The target is a bacterial DNA ligase D 3'-phosphoesterase domain-containing protein.

Target sequence: MGLKEYRRKRDFAKTPEPDGAAPAAPPRATKAKAQAAGASAAASEAAFVVQKHQASHLHYDFRLEAQGVLISWAVPKGPSLDPGQKRLAVRTEDHPLDYGDFEGTIPEGQYGGGTVMLWDFGAVRYDADQAAVAAAIDGRKAIAFELRGRKLAGRWRLVPFNTAGEKARNWLLIKSRDDAARDQGDILAEAPDSARTGRSLEQIAAANESWSHPETSYGD

Starting nanobody binder, numbered sequentially along the chain: QVQLQESGGGLVQAGGSLRLSCTYSGQTSSIFVLGWFRQAPGKERETVATIGRGSGSAQYADAVKGRFTISRDNAKDTVYLEMNSLKPEDTAVYYCASLSIYSTTTEYDNWGQGTQVTVSS

This is the structural model for those sequences.
């Protein structure tokens, strides 16, 4: 997947989204692939984010850091703390790490147009190293992990459908039964606002100021 | 595990400028977001500006948009707040804070000691 697809779908002259050219680029791919056998048993920690996106329809983007990118799924109904609520998660293109704290409005004419909120974020703990996690996702194998976010906590699973073709991107985002699970209430309704700024989608949209090309200046 | 130290506060006349600096140290690779906050006498602490890892990731409170600029220099482990067109209403103690990827709360988890900014009329 990589960042090729992310960049291909966007015109960075017309969107406030980052292009993924951060100066502190992590060393990638070569170390992880070369170490897969020796490192696959080790637990690891990274970032996760959940972005609430009001486009033509409301959806949530669930992103897991591994191997220097945010591996991403669109979750139309959003995550649930109820183990009985298996939420569709459609694999999308990988995103740059810089995107993980993005909150703002993408112009309507651009890919993914609408208002984006950083709804939750925090640490993810994997049961294996990040290279093994990325390989499992690419191989369409289920992964289990622990989230330590502002809103989401405890054990979770991403489980692929055994489907082919276009539906091969379909996964299920599932809360595992533990002390953070609840079968009553709705975390999306209870905690609807940004974990970064406290703003609602309406406030983020209303605060949409003049946007300038990222290469020209910040804050203009 | 992250230490933050603010500097650059002081007394300035309305319409003037100040630049606040905040150096961070310790487990700095754990820092997800850095922010400037302020607390005026008799008021609750409020967000002024925040900045994430990436370029263009700055966010501002409505009251300071167009006047304040947050920036981050990873080579110097420093976050800045450039404050222009200062108003008496900007008088407050300004705090630098960081939000760690490892935090388990909804609040910023490391705070500096604060620096006083006083804007005279």
């Amino acid at each position: 997947m990589g960042l090729k697809e992310y960049r291909r779908k966007r015109d960075f002259a017309k969107t406030p989204e980052p292009d993924g050219a951060a100066p502190a680029a992590p060393p990638r791919a070569t170390k992880a692939k070369a170490q897969a056998a020796g490192a696959s048993a080790a637990a690891s920690e990274a970032a996760f984010v959940v972005q609430k996106h009001q486009a033509s329809h409301l959806h949530y983007d669930f992103r897991l850091e591994a191997q220097g990118v945010l591996i991403s799924w669109a979750v139309p109904k959003g995550p649930s703390l109820d183990p009985g609520q298996k939420r569709l998660a459609v694999r999308t293109e990988d995103h740059p790490l810089d995107y993980g704290d993005f909150e703002g409005t993408i112009p309507e004419g651009q890919y993914g147009g609408g208002t984006v909120m950083l709804w939750d974020f925090g640490a993810v703990r994997y049961d294996a190293d990040q290279a093994a996690v990325a390989a499992a996702i690419d191989g369409r194998k289920a992964i289990a992990f622990e989230l330590r976010g502002r809103k989401l906590a405890g054990r979770w699973r991403l489980v692929p459908f055994n489907t082919a073709g276009e539906k091969a991107r379909n996964w299920l985002l599932i809360k595992s039964r533990d002390d953070a699970a609840r079968d009553q209430g709705d975390i999306l309704a209870e905690a609807p606002d940004s974990a970064r700024t406290g703003r609602s989608l309406e406030q983020i949209a209303a605060a949409n100021e003049s946007w300038s090309h990222p290469e020209t200046s910040y804050g203009d | 595990q992250v230490q933050l130290q603010e500097s650059g506060g002081g007394l300035v006349q309305a319409g003037g400028s100040l630049r606040l600096s905040c150096t961070y140290s310790g487990q700095t690779s754990s820092i997800f977001v850095l922010g400037w906050f302020r607390q005026a006498p008799g008021k609750e602490r409020e967000t002024v500006a925040t900045i994430g890892r990436g370029s263009g990731s700055a966010q501002y409170a409505d009251a300071v948009k167009g006047r304040f600029t947050i920036s981050r220099d990873n080579a110097k482990d420093t976050v800045y707040l450039e404050m222009n067109s200062l108003k008496p209403e900007d008088t407050a103690v300004y705090y630098c804070a960081s939000l760690s990827i490892y935090s388990t709360t909804t609040e910023y988890d490391n705070w500096g000691q604060g620096t006083q900014v006083t804007v005279s009329s």

All structures and binding effects here are computed predictions, not measurements.

The binder's Thr50, in CDR2, hydrogen bonds to the target's Arg196. What consequence does changing threonine 50 to tryptophan have for binding?

Prediction: Binding becomes weaker, and the starting design stays. The altered binder cannot be placed reliably on the target, perhaps because a large ring does not fit where a small hydroxyl meets the arginine.

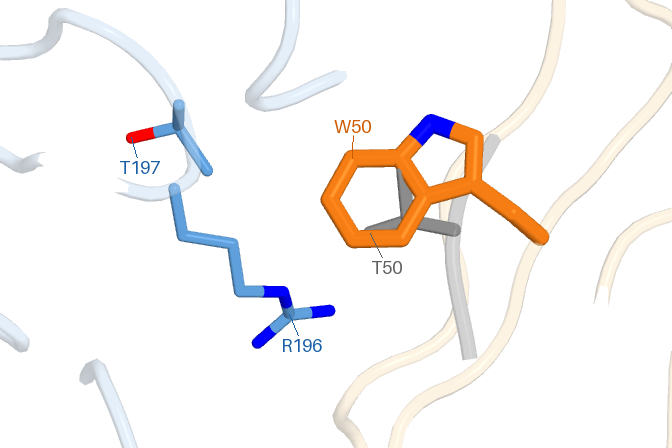
Threonine 50 to tryptophan, with the old side chain in gray, the new one in orange, and the target's Arg196 and Thr197 in blue. These views use one predicted model apiece and draw its polar contacts as dashes; some don't hold up in repeat predictions, and the text doesn't count them.

The binder's Ser57, also in CDR2, makes a backbone hydrogen bond with target Arg196. Is it true that changing serine 57 to proline would leave binding unaffected?

Prediction: No, binding would rise, making this the best design so far. Proline rests against the target's Phe102 and Trp211, aromatic residues that probably suit a nonpolar neighbor.

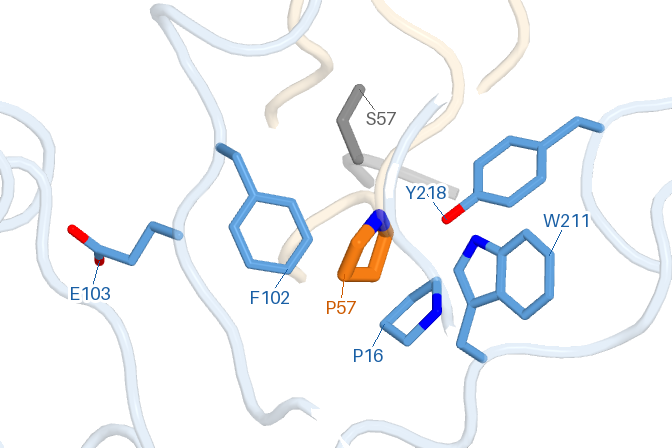
Serine 57 to proline near target Phe102 and Trp211, with the old binder laid onto the new pose.

In CDR1, the binder's Val33 only grazes target Arg196. Does changing valine 33 to phenylalanine improve complementarity at the interface?

Prediction: Yes, binding improves greatly, and the substitution is kept. The ring meets target Asp101, Leu118, Phe121 and Arg196, apparently filling space that valine leaves empty. Elsewhere, binder Gln59 and Ile101 gain hydrogen bonds, while binder Phe32 gives up its contact with target Leu118.

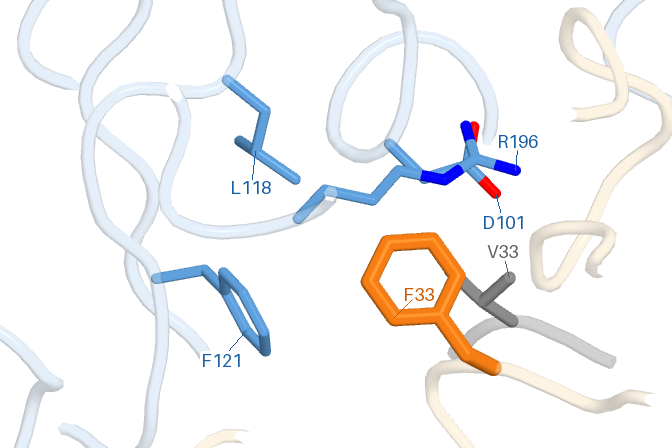
Valine 33 to phenylalanine among target Asp101, Leu118, Phe121 and Arg196.

The binder's Phe32, in CDR1, lies against target Val49, Asp101 and Phe121, and its Ser55, in CDR2, against target Tyr218. With phenylalanine 32 to leucine and serine 55 to aspartate, is binding tightened or loosened?

Prediction: Much loosened, by the look of it, so neither is kept. No dependable bound structure emerges. Either the lost ring or the added charge could be responsible, and this design cannot separate them.

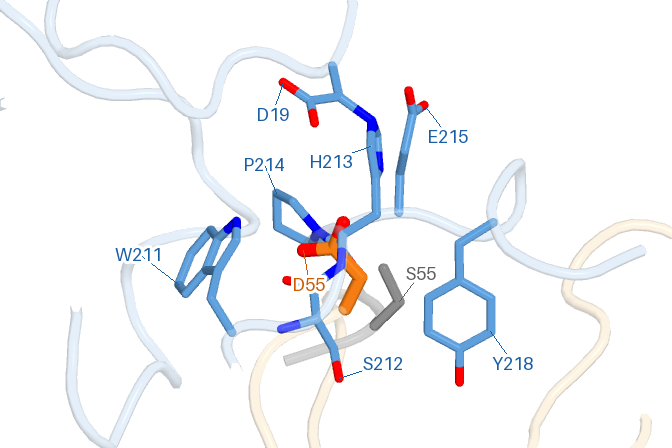
Serine 55 to aspartate near target Asp19, Glu215 and Tyr218, with the variant laid onto the earlier pose.

In CDR3, the binder's Tyr102 touches target Glu45 and Ala123, and its Thr105 makes a backbone hydrogen bond with target Arg150. What do tyrosine 102 to leucine and threonine 105 to serine together do to binding?

Prediction: Binding becomes stronger, and both carry forward. Leucine still touches target Glu45 and adds a backbone hydrogen bond with target Arg148, while serine preserves threonine's bond. Binder Ile101 gains contact with target Gly122, and binder Phe32 leaves target Val49. The added bond may help, but neither substitution can take the credit alone.

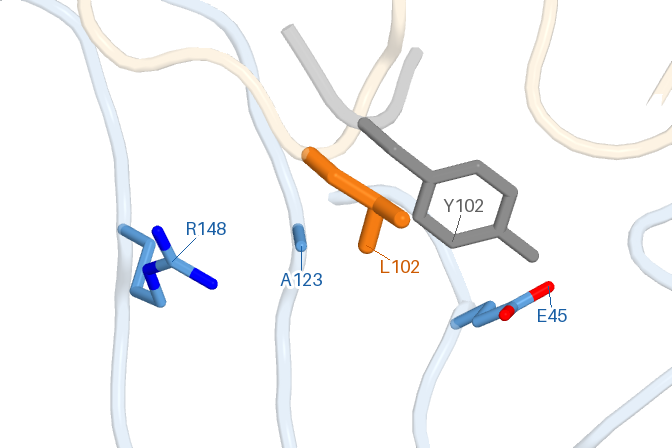
Tyrosine 102 to leucine beside target Glu45, Ala123 and Arg148.

The binder's Gly56, in CDR2, brushes target Asp98 and Asp101. Would changing glycine 56 to aspartate leave binding unaffected?

Prediction: No, binding would drop sharply, so glycine stays. The aspartate presses against target Asp101, the binder shifts, and its framework Lys65 loses a salt bridge with target Glu209. Repulsion between like charges is a likely cause.

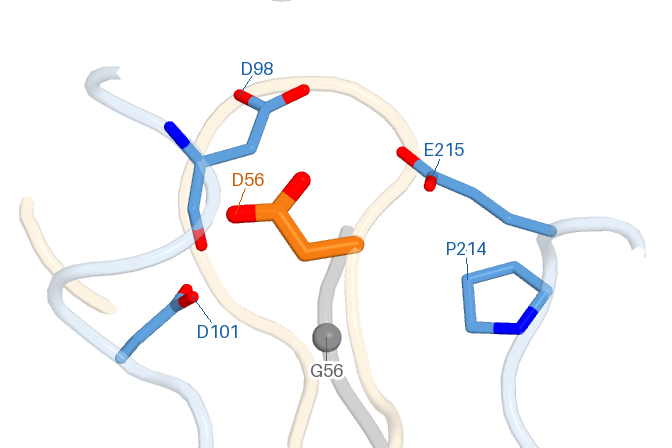
Glycine 56 to aspartate near target Asp98, Asp101 and Glu215.

The binder's Arg53, in CDR2, forms a salt bridge with target Glu65 and a backbone hydrogen bond with target Asp101. Does changing arginine 53 to lysine improve complementarity?

Prediction: No, binding worsens, and arginine is retained. Lysine keeps the backbone bond but loses the salt bridge. The charge is the same, so arginine's reach and broad charged tip probably matter.

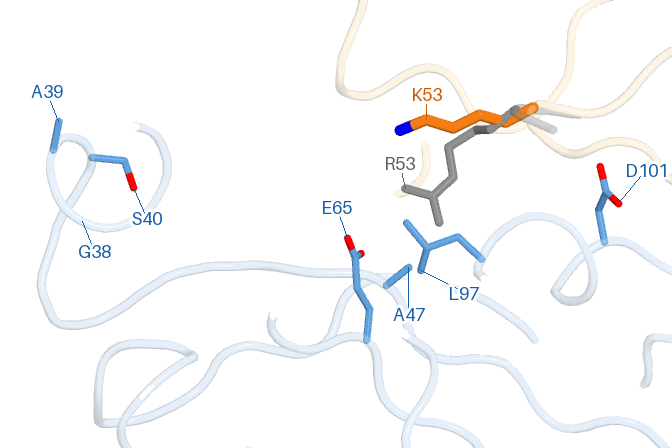
Arginine 53 to lysine near target Glu65, Leu97 and Asp101.

The binder's Ser105 holds a backbone hydrogen bond with target Arg150. With serine 105 to aspartate, is binding tightened or loosened?

Prediction: Greatly loosened, it appears, and serine remains. Despite their opposite charges, the aspartate hardly reaches the arginine, and binder Arg53 and Lys65 both lose their salt bridges. Aspartate may unsettle the loop, though the local contacts do not explain those distant losses.

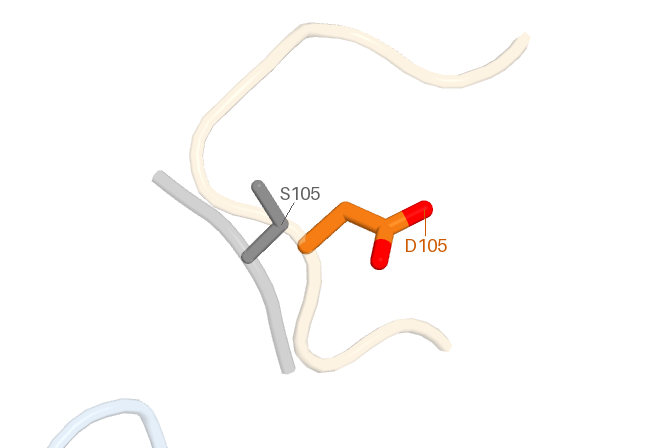
Serine 105 to aspartate, with no target residue close enough to be drawn.

The binder's Gln59, in CDR2, touches target Thr197 and hydrogen bonds to target Arg199 and the backbone of target Glu103. What consequence does changing glutamine 59 to glycine have?

Prediction: Binding becomes far weaker, and the substitution is dropped. Glycine merely skims target Arg196, the binder moves, and its Ser105 loses the bond with target Arg150. Glutamine's amide seems to anchor the binder by bridging two target loops.

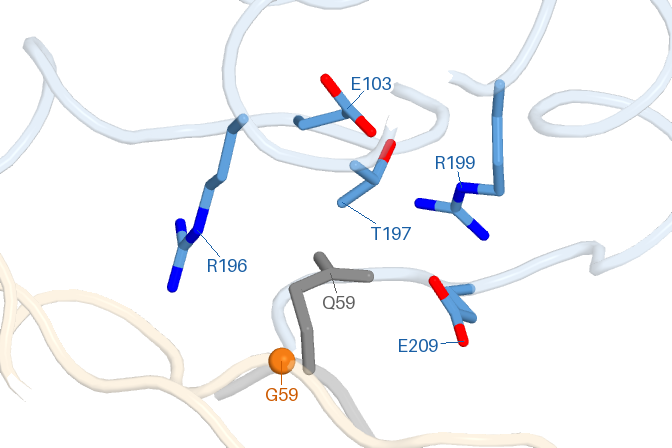
Glutamine 59 to glycine near target Glu103, Arg196, Thr197 and Arg199.

In the best design so far, Pro57 sits against target Phe102 and Trp211. Is it true that changing proline 57 to alanine would leave binding unaffected?

Prediction: No, binding would rise, and alanine carries forward. It touches target Asp101 and restores the backbone hydrogen bond with target Arg196, although binder Gly54 loses a backbone bond and binder Gln59 leaves target Thr197. Alanine plausibly combines proline's nonpolar character with serine's freer backbone.

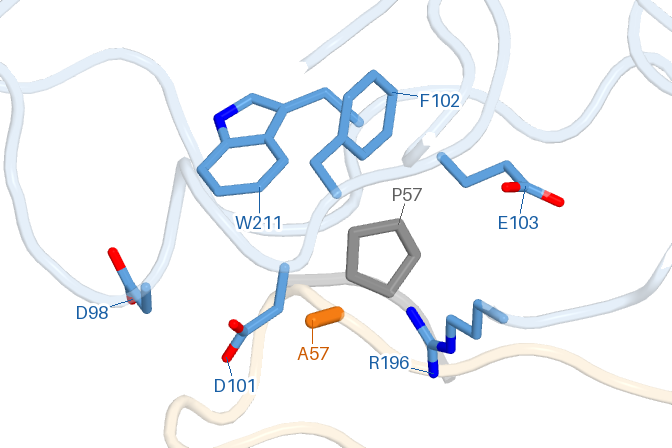
Proline 57 to alanine among target Asp101, Phe102, Arg196 and Trp211.

The binder's Ile101, in CDR3, nestles against target Ala47, Gly122 and Ala123. Does changing isoleucine 101 to valine improve the fit?

Prediction: No, binding worsens, so isoleucine stays. Valine still touches target Ala47 and Gly122, but meets Ala123 through a hydrogen bond between backbones instead of packing. Isoleucine's extra carbon probably covers these small residues better.

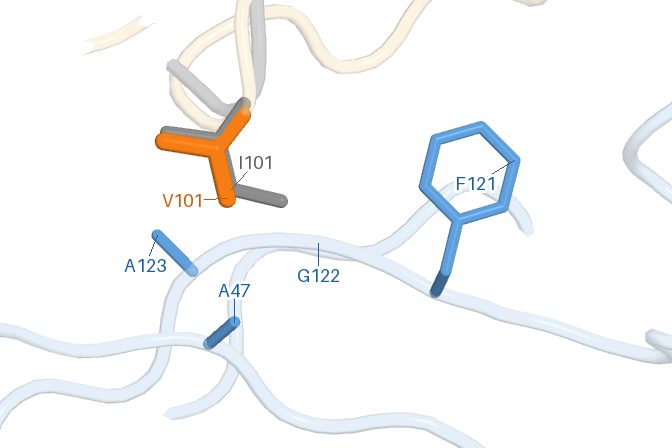
Isoleucine 101 to valine beside target Ala47, Gly122 and Ala123.

The binder's Phe33 contacts target Asp101, Leu118, Phe121 and Arg196, while its Gln59 touches that arginine and bonds to target Glu103 and Arg199. With phenylalanine 33 to tryptophan and glutamine 59 to tryptophan, is binding tightened or loosened?

Prediction: Severely loosened, by the look of it, and both are discarded. The complex cannot be modelled with confidence. Crowding at either site or the loss of glutamine's hydrogen bonds could be to blame.

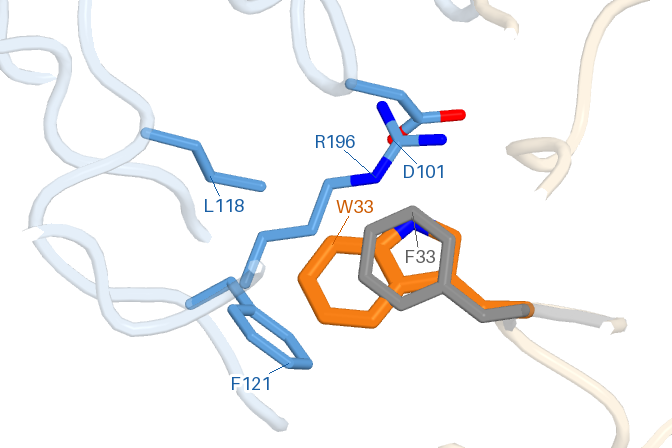
Phenylalanine 33 to tryptophan near target Asp101, Leu118, Phe121 and Arg196, with the variant laid onto the earlier pose.

The binder's Thr50 makes side-chain and backbone hydrogen bonds with target Arg196, and its Leu102 makes a backbone bond with target Arg148. What happens to binding with threonine 50 to valine and leucine 102 to tyrosine?

Prediction: Binding becomes much weaker, and the best design so far stands. Valine scarcely meets target Arg196, while tyrosine bonds to target Glu45 and touches target Ala123. The binder shifts, losing contacts at its Ala57, Gln59 and Ser100. Threonine's missing hydroxyl is a plausible cause, but tyrosine may contribute too.

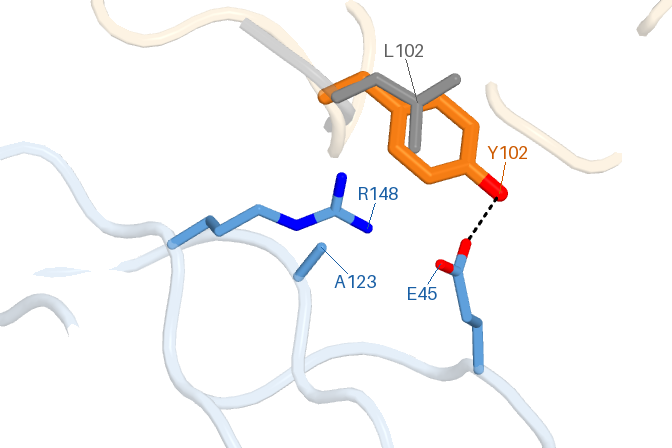
Leucine 102 to tyrosine beside target Glu45, Ala123 and Arg148.

The binder's Gly56 now lightly touches target Asp98, Phe102 and Trp211. Would changing glycine 56 to leucine leave binding unaffected?

Prediction: Yes, essentially unaffected, and glycine is retained. Leucine settles against target Trp211 and Pro214, but CDR3 loses contacts with target Arg148 and Arg150, perhaps cancelling the gain. Since bulk is tolerated, aspartate's earlier cost more likely reflects charge.

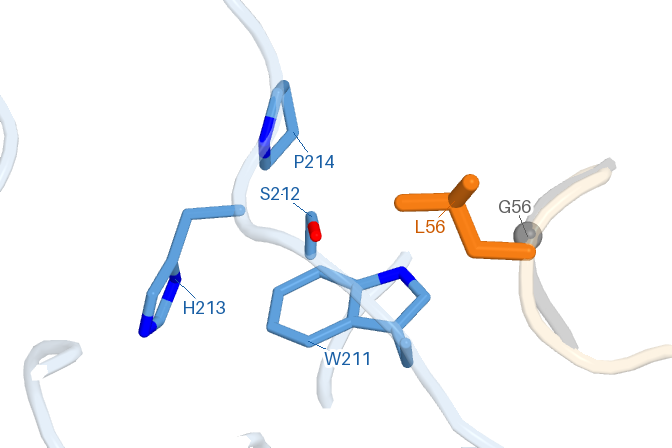
Glycine 56 to leucine beside target Trp211 and Pro214.

The binder's Phe32 rests on target Asp101 and Phe121. Does changing phenylalanine 32 to leucine on its own improve complementarity?

Prediction: No, binding worsens, and phenylalanine stays. Leucine reaches only target Phe121, and binder Ser100 and Thr106 lose contact with target Arg150. The flat ring seems to span this surface better than a branched chain.

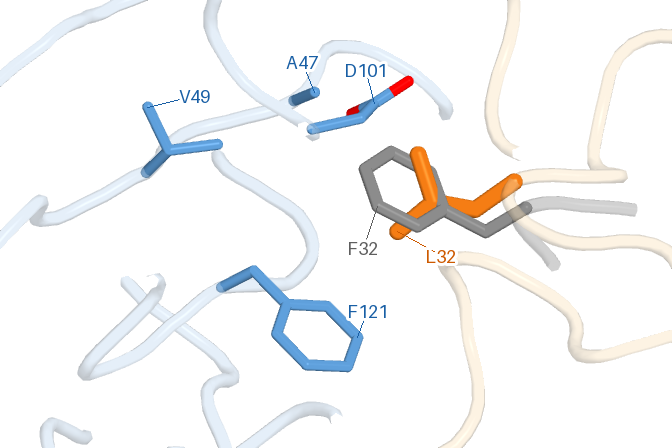
Phenylalanine 32 to leucine near target Val49, Asp101 and Phe121.

In CDR3, the binder's Ile101 covers target Ala47, Gly122 and Ala123, and its Thr106 leans on target Arg150. With isoleucine 101 to valine and threonine 106 to tyrosine, is binding tightened or loosened?

Prediction: Greatly loosened, it seems, and neither is kept. Valine retains isoleucine's partners and adds a backbone bond with target Ala123, while tyrosine touches target Arg150 and Ala195. However, binder Ser100 and Leu102 lose their backbone bonds with target Arg150 and Arg148. Valine alone is already unfavorable, and tyrosine's bulk may add to the cost by displacing the loop.

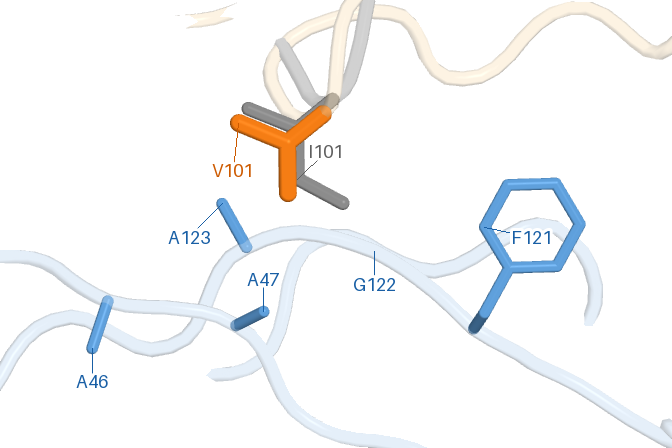
Isoleucine 101 to valine near target Ala47, Phe121, Gly122 and Ala123.

The best design overall carries valine 33 to phenylalanine, serine 57 to alanine, tyrosine 102 to leucine and threonine 105 to serine. It is predicted to bind far better than the starting design, with a confidently modelled interface.

Final sequence: QVQLQESGGGLVQAGGSLRLSCTYSGQTSSIFFLGWFRQAPGKERETVATIGRGSGAAQYADAVKGRFTISRDNAKDTVYLEMNSLKPEDTAVYYCASLSILSTSTEYDNWGQGTQVTVSS

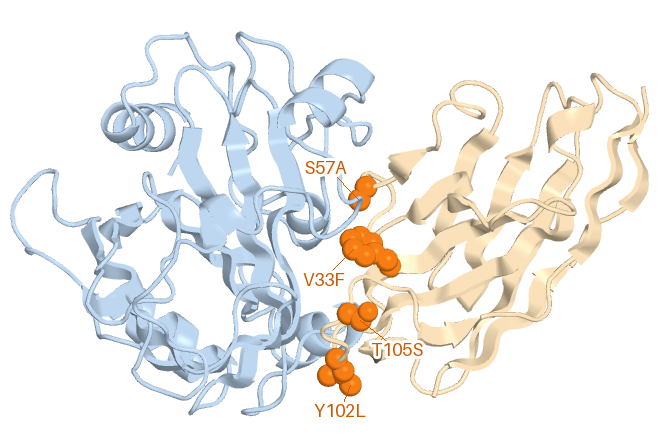
The final complex, with the target in pale blue, the binder in pale orange, and side chains that differ from the start as orange spheres.

What does this target want from a binder? In CDR1, the predictions favor phenylalanine at both 32 and 33, packed against target Phe121. In CDR2, they favor Thr50 for hydrogen bonding to target Arg196, Arg53 for reaching target Glu65, Gln59 for bridging target Glu103 and Arg199, and a small, nonpolar alanine at 57. The binder's framework Lys65 adds a salt bridge with target Glu209. In CDR3, they favor Ile101 over the target's small Ala47, Gly122 and Ala123, along with Leu102 and Ser105, introduced as a pair, in a loop that makes backbone bonds with target Arg148 and Arg150.

The predictions argue against aspartate at binder positions 56 and 105, tryptophan at 50, and smaller side chains at 32, 53, 59 and 101. They also disfavor paired tryptophans at 33 and 59, and offer no reward for added bulk that costs CDR3 its backbone hydrogen bonds.